This site asks a binder to solve two problems at once. The target, a helix-turn-helix protein from the Terrabacteria group, offers a greasy groove between its helices, which rewards snug, nonpolar side chains. Around that groove lie acidic residues on one side and basic ones on the other, so a charge that helps at one edge can hurt at the other. The binder is an antibody Fv. Every structure here is computed, and so is every outcome: a structure prediction model scores the interface of each variant, and nothing has been measured.

Target: MNWKEAKKIIASDPEVAQALKENEVEYKIIMQVLNARLEKKMTQKDLAVLANTQQANIARLESGKSNPSVNFLSKVAKGLGKKLEIRFV

Starting design, heavy chain then light chain: VH: EVQLVESGGGLVQPGGSLRLSCVASGLTLRAYAMSWVRQAPGKGLEWVSAISGVFGITYYSDSVKGRFTISRDSSMNTLYLQMDSLRVEDTAVYFCARDLIPSPLRPFVPNGQLDYWGQGTLVTVSS VL: QSVVTQPPSVSAAPGQKVTISCSGGSFNIGGSDVSWYQQLPGTAPKLLIYDNNKRPSGIPDRFSGSKSGTSATLDITGLQTGDEADYYCGTYDLSLDAGVFGGGTKLTVL

Predicted complex (target, then binder):
């Protein structure tokens, strides 16, 4: 599922659509981490091992409970076999 | 207005099966994490199962894992709990509940904070 | 026993204050937000507090919550006879990948 498809589902509910407007960058980051992990059929524990971190840190990232550093996101990307890329548009 | 209405409870023998339904109105079910919570007579609340919003990732307590299956039908805006291999200890009122609107961030995973509850449906497992 | 514990009962007179505690660990209360629920006899639970200390619309400010470390509290001031109910704390346990509730606290208003 890509971000455009996920946004359509989220936007179909007025209350979640309002939360999306307020938090779109965070939602996009969380969706991309989840989508990549699920594509590789990894548990949060599997990803934590590969990213050299604790399962709880992956869980907090995916729940939106953390303000992750760029270094942490880079470790997560490596654990997913992905490259972290940031664009200002 | 948000409403959650459970149905499908009843009397069943041990080893039997039931399917509970929770019809949602005033919300798009797939946009939220949703949970089943049960309460045995005279006992406390016990979380049973959840399904995440968007991706539909399923979660189960150890007490029901392998016997219960949570699912949803987005076209009917309905949450289901298929309960198989029922035991006497599964006797409870079963509530469906919505995980809190994400503030700031949880359309994708459950957070365990349940802001709307149905009135419950009674499941009795007895021989 | 739940991985999150509450006292089984508390009591106080009308107009007084009670505090209900909720104790857990780093993977539940310490790592996740805490919510509180009121269950009046014969009814479904009702959310009182979310995100540790926030009230939904319609909940009076005499209900308040707080969290410190792996413990949370619900304070109820200006007790009324209608507050007599069971109270549950709830959170998410990151290691169990599961919701958890405390065992519940019966509030009696004398």
């Amino acid at each position: 599922m890509n971000w455009k498809e996920a946004k359509k589902i989220i936007a179909s509910d007025p209350e979640v659509a309002q939360a999306l407007k307020e938090n779109e960058v965070e939602y996009k980051i969380i969706m991309q981490v989840l989508n990549a992990r699920l594509e590789k059929k990894m548990t949060q524990k599997d990803l934590a091992v590969l990213a050299n971190t604790q399962q709880a840190n992956i869980a907090r990232l995916e729940s939106g409970k953390s303000n992750p550093s760029v270094n942490f996101l880079s470790k997560v990307a490596k654990g997913l076999g992905k490259k972290l890329e940031i664009r200002f548009v | 207005e948000v409403q959650l209405v459970e149905s499908g409870g009843g009397l069943v023998q041990p080893g039997g099966s039931l399917r509970l339904s929770c019809v949602a109105s005033g919300l798009t079910l797939r946009a939220y994490a949703m949970s089943w919570v049960r309460q045995a007579p005279g006992k406390g609340l016990e979380w049973v199962s959840a399904i995440s919003g968007v991706f539909g990732i399923t979660y189960y307590s150890d007490s029901v894992k392998g016997r219960f299956t949570i699912s949803r039908d987005s076209s009917m805006n309905t949450l289901y709990l298929q309960m198989d291999s029922l035991r006497v200890e599964d006797t409870a009122v079963y509530f469906c509940a919505r995980d809190l609107i994400p503030s700031p961030l949880r359309p994708f995973v459950p957070n365990g904070q349940l802001d709307y509850w149905g009135q419950g449906t009674l499941v009795t497992v007895s021989s | 026993q739940s991985v999150v514990t509450q006292p089984p009962s508390v009591s106080a007179a009308p107009g007084q204050k009670v505090t209900i505690s909720c104790s857990g660990g780093s993977f539940n209360i310490g790592g996740s937000d805490v919510s509180w629920y009121q269950q009046l006899p014969g009814t479904a639970p009702k959310l009182l507090i979310y995100d540790n200390n926030k009230r939904p619309s319609g909940i009076p400010d005499r209900f308040s919550g707080s969290k410190s470390g792996t413990s949370a509290t619900l304070d109820i001031t200006g007790l009324q006879t209608g507050d007599e109910a069971d109270y549950y704390c709830g959170t998410y346990d990151l290691s169990l990948d599961a919701g958890v509730f405390g065992g519940g606290t019966k509030l009696t208003v004398l």

Residues are numbered sequentially along each chain. In the starting model, heavy-chain Phe108 sits in the groove against the target's Ile10, Tyr27 and Met31. Heavy-chain Val54 and Phe55 cover more of the greasy surface, Tyr32 and Arg98 meet the acidic edge, and the light chain lies near the target's Ala56, Ala59 and Lys65.

## Heavy-chain 108 with light-chain 94

The first candidate combines heavy-chain phenylalanine 108 to serine with light-chain leucine 94 to methionine. Phe108 fills the groove, while Leu94 rests on the target's Ala59. The binder bearing both edits is predicted to stick to the target worse than the running best, which remains the starting design. Ser108 now only grazes the target's Leu34 and Glu62, Met94 has slight contact with Gln55 and Ala56, and the whole pose shifts. A small polar side chain probably cannot replace the aromatic ring in a greasy groove.

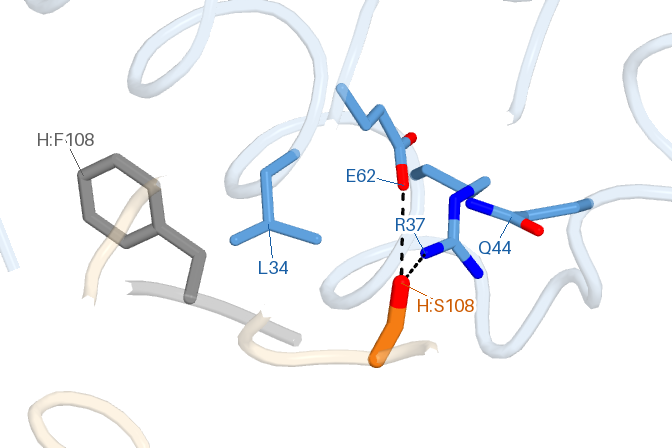
Heavy-chain phenylalanine 108 (gray) to serine (orange), with the old binder laid onto the new pose and the target's Leu34, Arg37, Gln44 and Glu62 in blue. Dashes in these pictures mark polar contacts in a single prediction; the discussion ignores those that don't recur across predictions.

## Heavy-chain 32, 55 and 106

This candidate carries heavy-chain tyrosine 32 to arginine, phenylalanine 55 to leucine and arginine 106 to valine. Tyr32 hydrogen-bonds to the target's Asp13 and Glu15, Phe55 spans Met31, Leu34, Asn35 and Leu38, and Arg106 lies against Lys65. When the three edits are modeled, the complex with the target is predicted to be stabilized, and all three carry forward. Arg32 forms salt bridges with Asp13 and Glu15, Leu55 touches Met1 and Leu34, and Val106 nestles against Tyr27, Ile30 and Ser63. Better charge matching at both edges may contribute, though the edits are not separated.

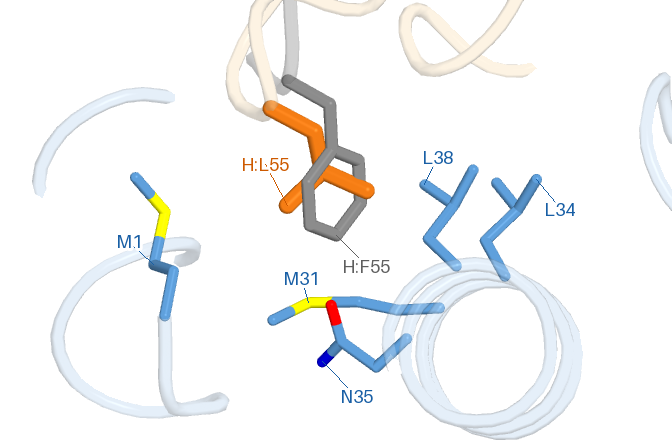
Heavy-chain phenylalanine 55 to leucine, beside the target's Met1, Met31, Leu34, Asn35 and Leu38.

## Heavy-chain 32, 106 and 109

Next come heavy-chain arginine 32 to histidine, valine 106 to asparagine and valine 109 to phenylalanine. Arg32 pairs with the target's two acids, Val106 sits on Tyr27, Ile30 and Ser63, and Val109 leans on Glu62 and Ser63. Within the binder, this combined change is predicted to decrease affinity for the target, so the running best keeps its residues. His32 retains a hydrogen bond to Asp13 but no salt bridge. Asn106 gains hydrogen bonds to the backbone of Glu62 and Ser63 yet leaves Tyr27, and Phe109 touches only Ser63. The lost ion pairs are one plausible cost.

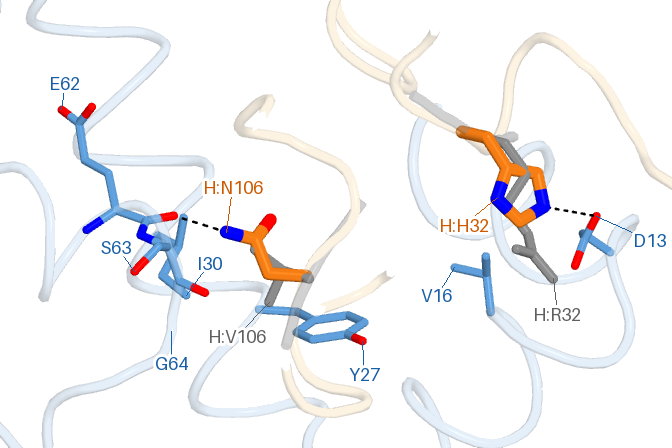
Heavy-chain valine 106 to asparagine and arginine 32 to histidine, near the target's Asp13, Val16, Tyr27, Ile30, Glu62, Ser63 and Gly64.

## Heavy-chain 31 and 108 with light-chain 95

Here heavy-chain alanine 31 becomes glycine, heavy-chain phenylalanine 108 becomes alanine and light-chain serine 95 becomes alanine. Ala31 rests on the target's Asp13, Phe108 contacts Ile10, Tyr27, Ile30, Met31 and Leu34, and Ser95 is only marginally near Gln55. The binder bearing these edits is predicted to stick to the target far worse than the running best, and none is kept. Ala108 has just a faint contact with Leu34, Gly31 grazes Ile9, and Ala95 is as marginal as before. The likeliest reason is the space left empty in the groove.

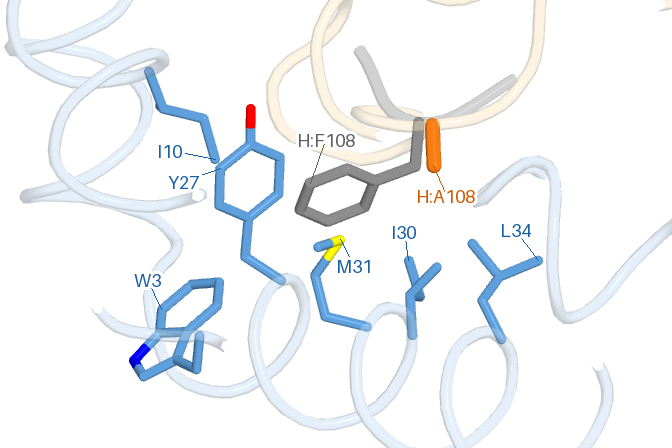
Heavy-chain phenylalanine 108 to alanine, with the target's Trp3, Ile10, Tyr27, Ile30, Met31 and Leu34.

## Heavy-chain 32, 104 and 106

This candidate has heavy-chain arginine 32 to tryptophan, proline 104 to tyrosine and valine 106 to tyrosine. Arg32 holds its salt bridges to the target's Asp13 and Glu15, Pro104 lightly touches Asn23, Tyr27 and Gly64, and Val106 lines Tyr27, Ile30 and Ser63. When the edits are modeled, the complex is predicted to be strongly destabilized, so the running best is unchanged. The model settles on no reliable placement for the new side chains, so their contacts cannot explain the result.

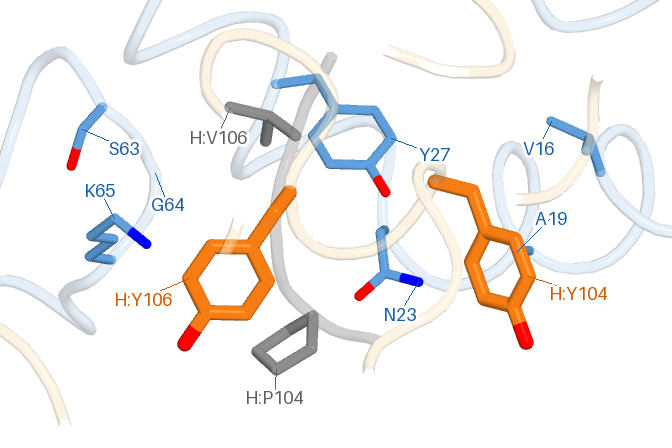
Heavy-chain valine 106 to tyrosine and proline 104 to tyrosine, near the target's Val16, Ala19, Asn23, Tyr27, Ser63, Gly64 and Lys65.

## Heavy-chain 28, 57 and 106

Now heavy-chain threonine 28 goes to proline, isoleucine 57 to leucine and valine 106 to histidine. Thr28 packs on the target's Ser12 and hydrogen-bonds to its backbone, Ile57 covers Leu38, and Val106 keeps its usual place by Tyr27. Within the binder, the combined change is predicted to leave affinity for the target about the same, and the running best stands. Pro28 still packs on Ser12 without the hydrogen bond, and Leu57 still covers Leu38. His106 keeps Val106's neighbors and adds a hydrogen bond to the backbone of Glu62. Gains and losses may simply cancel.

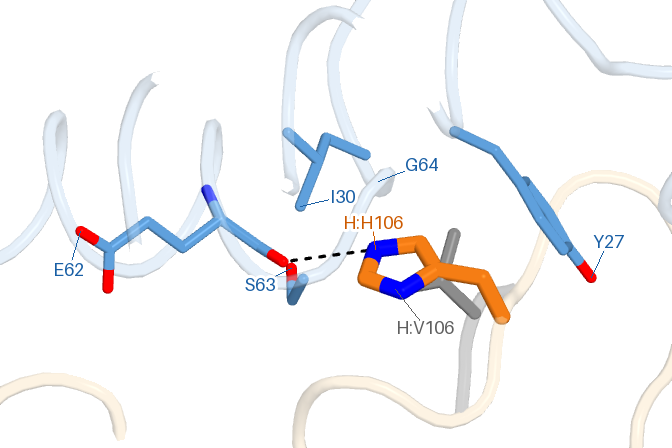
Heavy-chain valine 106 to histidine, with the target's Tyr27, Ile30, Glu62, Ser63 and Gly64.

## Heavy-chain 54, 104 and 107

The edits are heavy-chain valine 54 to tyrosine, proline 104 to lysine and proline 107 to phenylalanine. Val54 fits against the target's Met1, Ala6 and Ile9, Pro104 makes only light contact, and Pro107 packs on Val16 and Tyr27. The binder bearing them is predicted to stick to the target far worse than the running best, which keeps its own residues. Again no trustworthy pose emerges, so the cause stays open, although two of the edits put much bulkier side chains into close-packed positions.

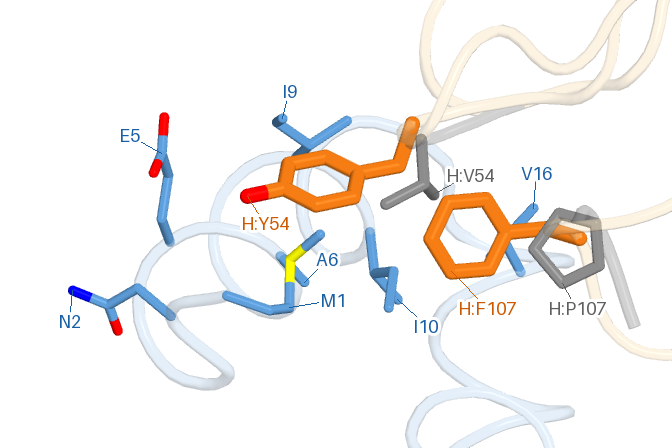
Heavy-chain valine 54 to tyrosine and proline 107 to phenylalanine, near the target's Met1, Asn2, Glu5, Ala6, Ile9, Ile10 and Val16.

## Light-chain 33 and 97

This candidate changes light-chain aspartate 33 to serine and light-chain aspartate 97 to serine. Both old residues sit at the margin, Asp33 near the target's Lys65 and Asp97 near Gln44. When the pair is modeled, the complex with the target is predicted to be essentially unaffected, and the aspartates stay in the running best. Ser97 gains hydrogen bonds to Gln44 and Gln55, while Ser33 remains marginal near Lys65. Polar contacts at this rim probably add little.

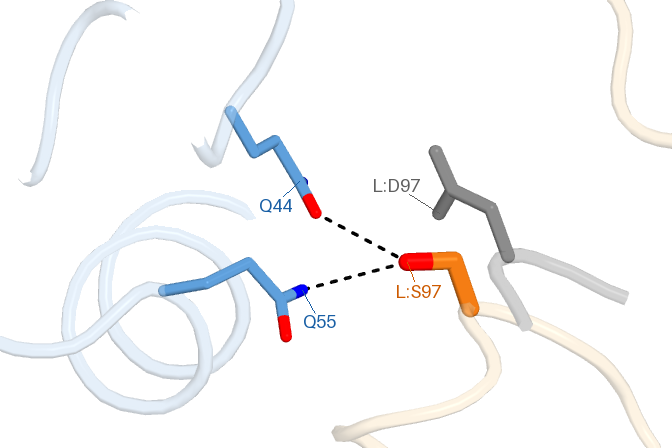
Light-chain aspartate 97 to serine, with the target's Gln44 and Gln55.

## Heavy-chain 32 and 54

Heavy-chain arginine 32 becomes asparagine and valine 54 becomes phenylalanine. Arg32 is salt-bridged to the target's Asp13 and Glu15, and Val54 packs on Met1, Ala6 and Ile9. Within the binder, the double change is predicted to decrease affinity for the target by a large margin, so neither edit is kept. The model gives no dependable placement for either new side chain. Losing the positive charge beside two acids is a reasonable suspect, but the contacts cannot confirm it.

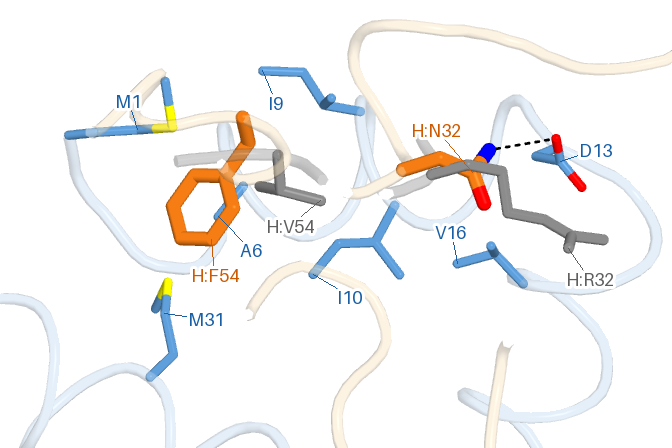
Heavy-chain valine 54 to phenylalanine and arginine 32 to asparagine, near the target's Met1, Ala6, Ile9, Ile10, Asp13, Val16 and Met31.

## Heavy-chain 30 with light-chain 31

Heavy-chain arginine 30 goes to asparagine and light-chain glycine 31 to phenylalanine. Arg30 packs on the target's Ile9, while Gly31 barely reaches Arg60 and Lys65. The binder bearing both edits is predicted to stick to the target better than the running best, and both carry forward. Asn30 still packs on Ile9. Phe31 now covers Ala56, Ala59 and Arg60, giving the light chain a nonpolar contact that glycine, lacking a side chain, cannot offer. That is the likelier source of the gain, though the pair is not separated.

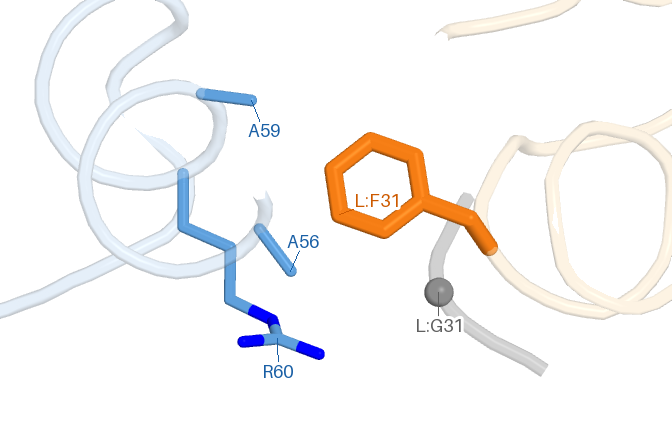
Light-chain glycine 31 to phenylalanine, with the target's Ala56, Ala59 and Arg60.

## Heavy-chain 31, 55 and 106

The candidate combines heavy-chain alanine 31 to valine, leucine 55 to phenylalanine and valine 106 to isoleucine. Ala31 touches the target's Ile9 and Asp13, Leu55 touches Met1, Met31 and Leu34, and Val106 touches Tyr27, Ile30 and Ser63. When the edits are modeled, the complex is predicted to be strongly destabilized, and the running best is retained. Val31 and Phe55 actually spread over more of the target, whereas Ile106 keeps only Tyr27. Extra bulk may disturb the fit, since lost contacts alone do not explain so large a drop.

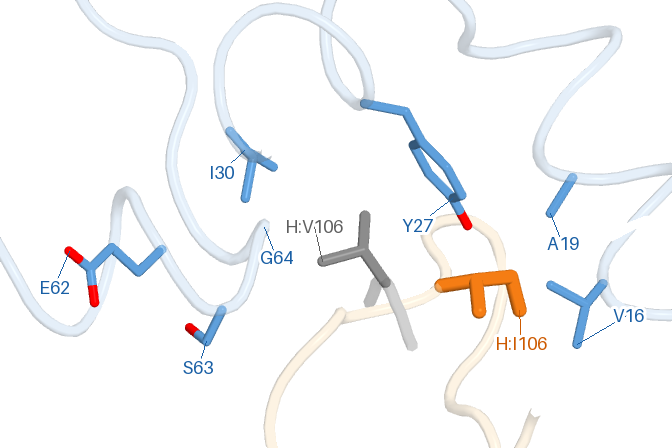
Heavy-chain valine 106 to isoleucine, near the target's Val16, Ala19, Tyr27, Ile30, Glu62, Ser63 and Gly64.

## Heavy-chain 54, 105 and 108

Here are heavy-chain valine 54 to methionine, leucine 105 to tyrosine and phenylalanine 108 to leucine. Val54 packs on the target's Ala6, Ile9 and Ile10. Leu105 packs on Lys65 and its backbone hydrogen-bonds to Tyr27, while Phe108 fills the space between Tyr27, Ile30, Met31 and Leu34. Within the binder, this change is predicted to decrease affinity for the target by a large margin, and nothing is carried forward. Met54 reaches further, to Met1 and Tyr27, and Leu108 touches the same residues as Phe108. Tyr105 packs on Ser63 and Lys65 but loses the backbone bond. The contacts only partly account for the result; the missing aromatic ring may matter.

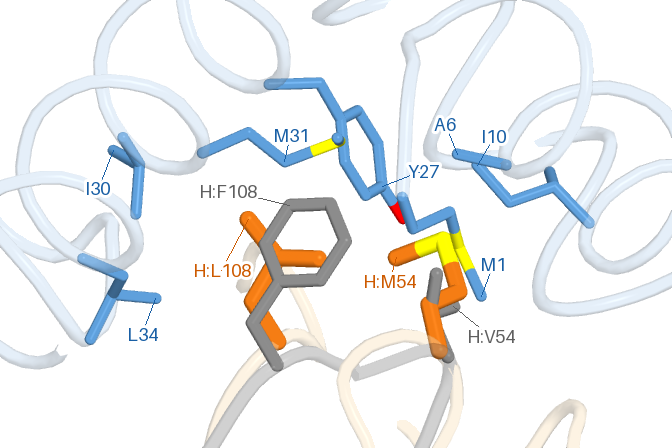
Heavy-chain phenylalanine 108 to leucine and valine 54 to methionine, with the target's Met1, Ala6, Ile10, Tyr27, Ile30, Met31 and Leu34.

## Heavy-chain 30 and 108

Heavy-chain asparagine 30 returns to arginine, and phenylalanine 108 becomes glutamine. Asn30 packs on the target's Ile9, and Phe108 occupies the groove. The binder bearing these edits is predicted to stick to the target far worse than the running best, which does not change. Arg30 still packs on Ile9, but Gln108 keeps only Met31. A polar side chain in a greasy groove is the simplest explanation.

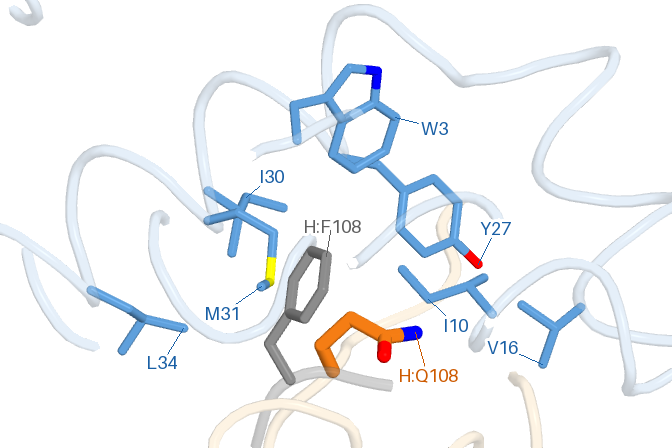
Heavy-chain phenylalanine 108 to glutamine, near the target's Trp3, Ile10, Val16, Tyr27, Ile30, Met31 and Leu34.

## Heavy-chain 55, 106 and 107

This set is heavy-chain leucine 55 to valine, valine 106 to arginine and proline 107 to leucine. Leu55 packs on the target's Met1, Met31 and Leu34, Val106 on Tyr27, Ile30 and Ser63, and Pro107 on Val16 and Tyr27. When the edits are modeled, the complex with the target is predicted to be strongly destabilized, and the running best keeps all three old residues. Val55 reaches only Met31, and Leu107 holds the same neighbors as proline. Arg106 lies close to Lys65, where like charges should repel.

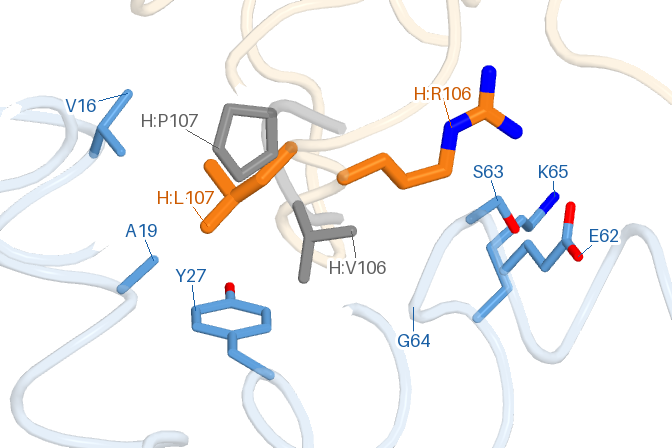
Heavy-chain valine 106 to arginine and proline 107 to leucine, with the target's Val16, Ala19, Tyr27, Glu62, Ser63, Gly64 and Lys65.

## Heavy-chain 28, 32 and 54

The edits are heavy-chain threonine 28 to asparagine, arginine 32 to tyrosine and valine 54 to isoleucine. Thr28 packs on and hydrogen-bonds to the target's Ser12, Arg32 pairs with Asp13 and Glu15, and Val54 packs on Ala6, Ile9 and Ile10. Within the binder, the combined change is predicted to decrease affinity for the target, and the running best is kept. Asn28 retains the hydrogen bond, and Ile54 touches the same residues as valine. Tyr32 hydrogen-bonds to Asp13 but cannot form a salt bridge, which may be the main loss.

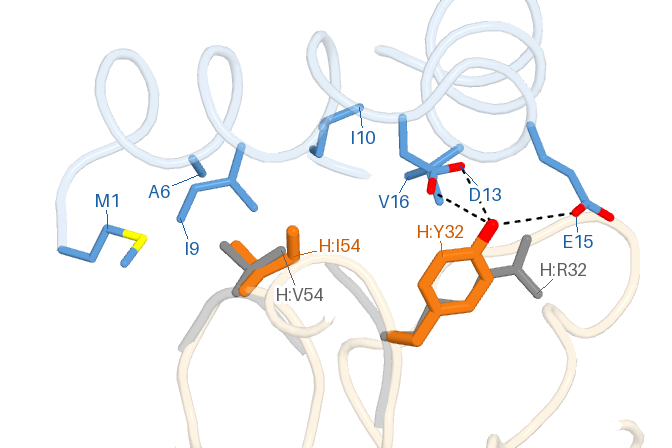
Heavy-chain valine 54 to isoleucine and arginine 32 to tyrosine, near the target's Met1, Ala6, Ile9, Ile10, Asp13, Glu15 and Val16.

## Heavy-chain 100 and 111

Heavy-chain leucine 100 becomes phenylalanine and asparagine 111 becomes histidine. Neither old residue has a steady contact with the target. The binder bearing both edits is predicted to stick to the target better than the running best, and both are carried forward. His111 packs on Ser63, while Phe100 only skims Glu15. Elsewhere, Ser103 gains a hydrogen bond to Glu22 and Pro107 reaches Ile10. The benefit may come partly from this resettling of the loop, and the pair is not separated.

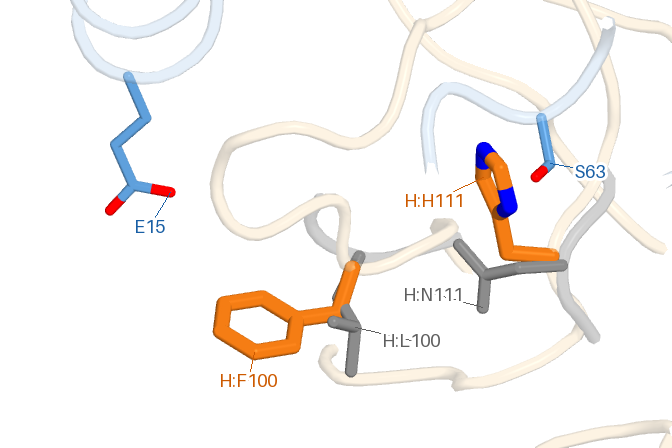
Heavy-chain asparagine 111 to histidine and leucine 100 to phenylalanine, with the target's Glu15 and Ser63.

## Heavy-chain 54, 107 and 108

This candidate carries heavy-chain valine 54 to proline, proline 107 to glutamate and phenylalanine 108 to tyrosine. Val54 packs on the target's Ala6, Ile9 and Ile10, Pro107 on Ile10, Val16 and Tyr27, and Phe108 on Ile10, Tyr27, Met31 and Leu34. When the edits are modeled, the complex is predicted to be strongly destabilized, and none is kept. Pro54 holds Ala6 and Ile10, but Glu107 and Tyr108 have no steady contact. Placing a charge and a hydroxyl group in nonpolar surroundings is a likely cause.

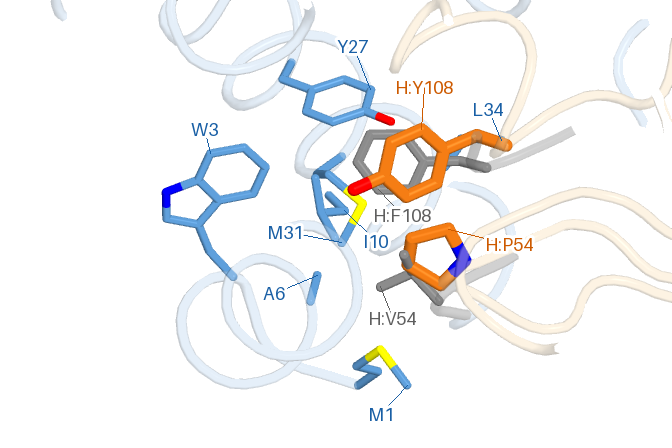
Heavy-chain phenylalanine 108 to tyrosine and valine 54 to proline, near the target's Met1, Trp3, Ala6, Ile10, Tyr27, Met31 and Leu34.

## The overall best

The best design is the running best that gained Phe100 and His111. It also carries heavy-chain Asn30, Arg32, Leu55 and Val106, and light-chain Phe31. It is predicted to bind far better than the starting design.

Final design, heavy chain then light chain: VH: EVQLVESGGGLVQPGGSLRLSCVASGLTLNARAMSWVRQAPGKGLEWVSAISGVLGITYYSDSVKGRFTISRDSSMNTLYLQMDSLRVEDTAVYFCARDFIPSPLVPFVPHGQLDYWGQGTLVTVSS VL: QSVVTQPPSVSAAPGQKVTISCSGGSFNIGFSDVSWYQQLPGTAPKLLIYDNNKRPSGIPDRFSGSKSGTSATLDITGLQTGDEADYYCGTYDLSLDAGVFGGGTKLTVL

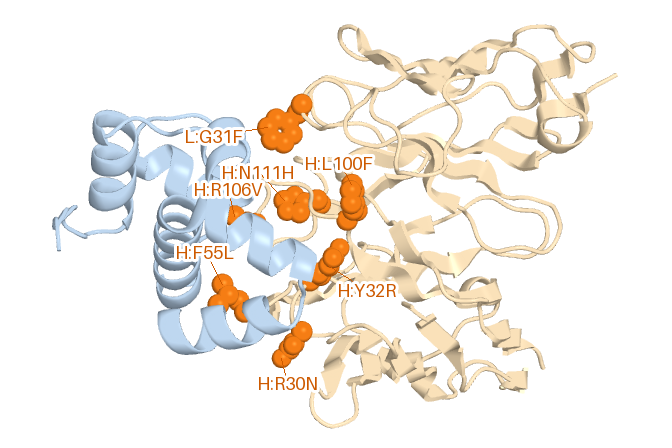
The whole final complex, with the target in pale blue, the binder in pale orange and the side chains that differ from the start as orange spheres.

## What this target wants from a binder

The predictions favor a large, purely nonpolar aromatic at heavy-chain 108, in the groove formed by the target's Ile10, Tyr27, Met31 and Leu34. Serine, alanine, leucine, glutamine and tyrosine all appear there only in losing candidates. Each came with other edits, but the pattern is consistent.

Around that anchor, compact nonpolar residues do best: valine at 54, leucine at 55 and proline at 107. Every replacement tried at 54 and 107 sits in a losing combination, as do both phenylalanine and valine when they replace Leu55. At 106, valine suits the spot beside Tyr27, Ile30 and Ser63, and histidine seems tolerated. Arginine is best avoided there, close to the target's Lys65.

At the acidic edge, arginine at heavy-chain 32 pairs with the target's Asp13 and Glu15. Histidine, tyrosine, asparagine and tryptophan all accompany losses, though never alone. On the light chain, phenylalanine at 31 is favored for covering Ala56, Ala59 and Arg60, while the aspartates at 33 and 97 appear replaceable by serine. The gains linked to heavy-chain 30, 100 and 111 remain less certain, because each came as part of a pair.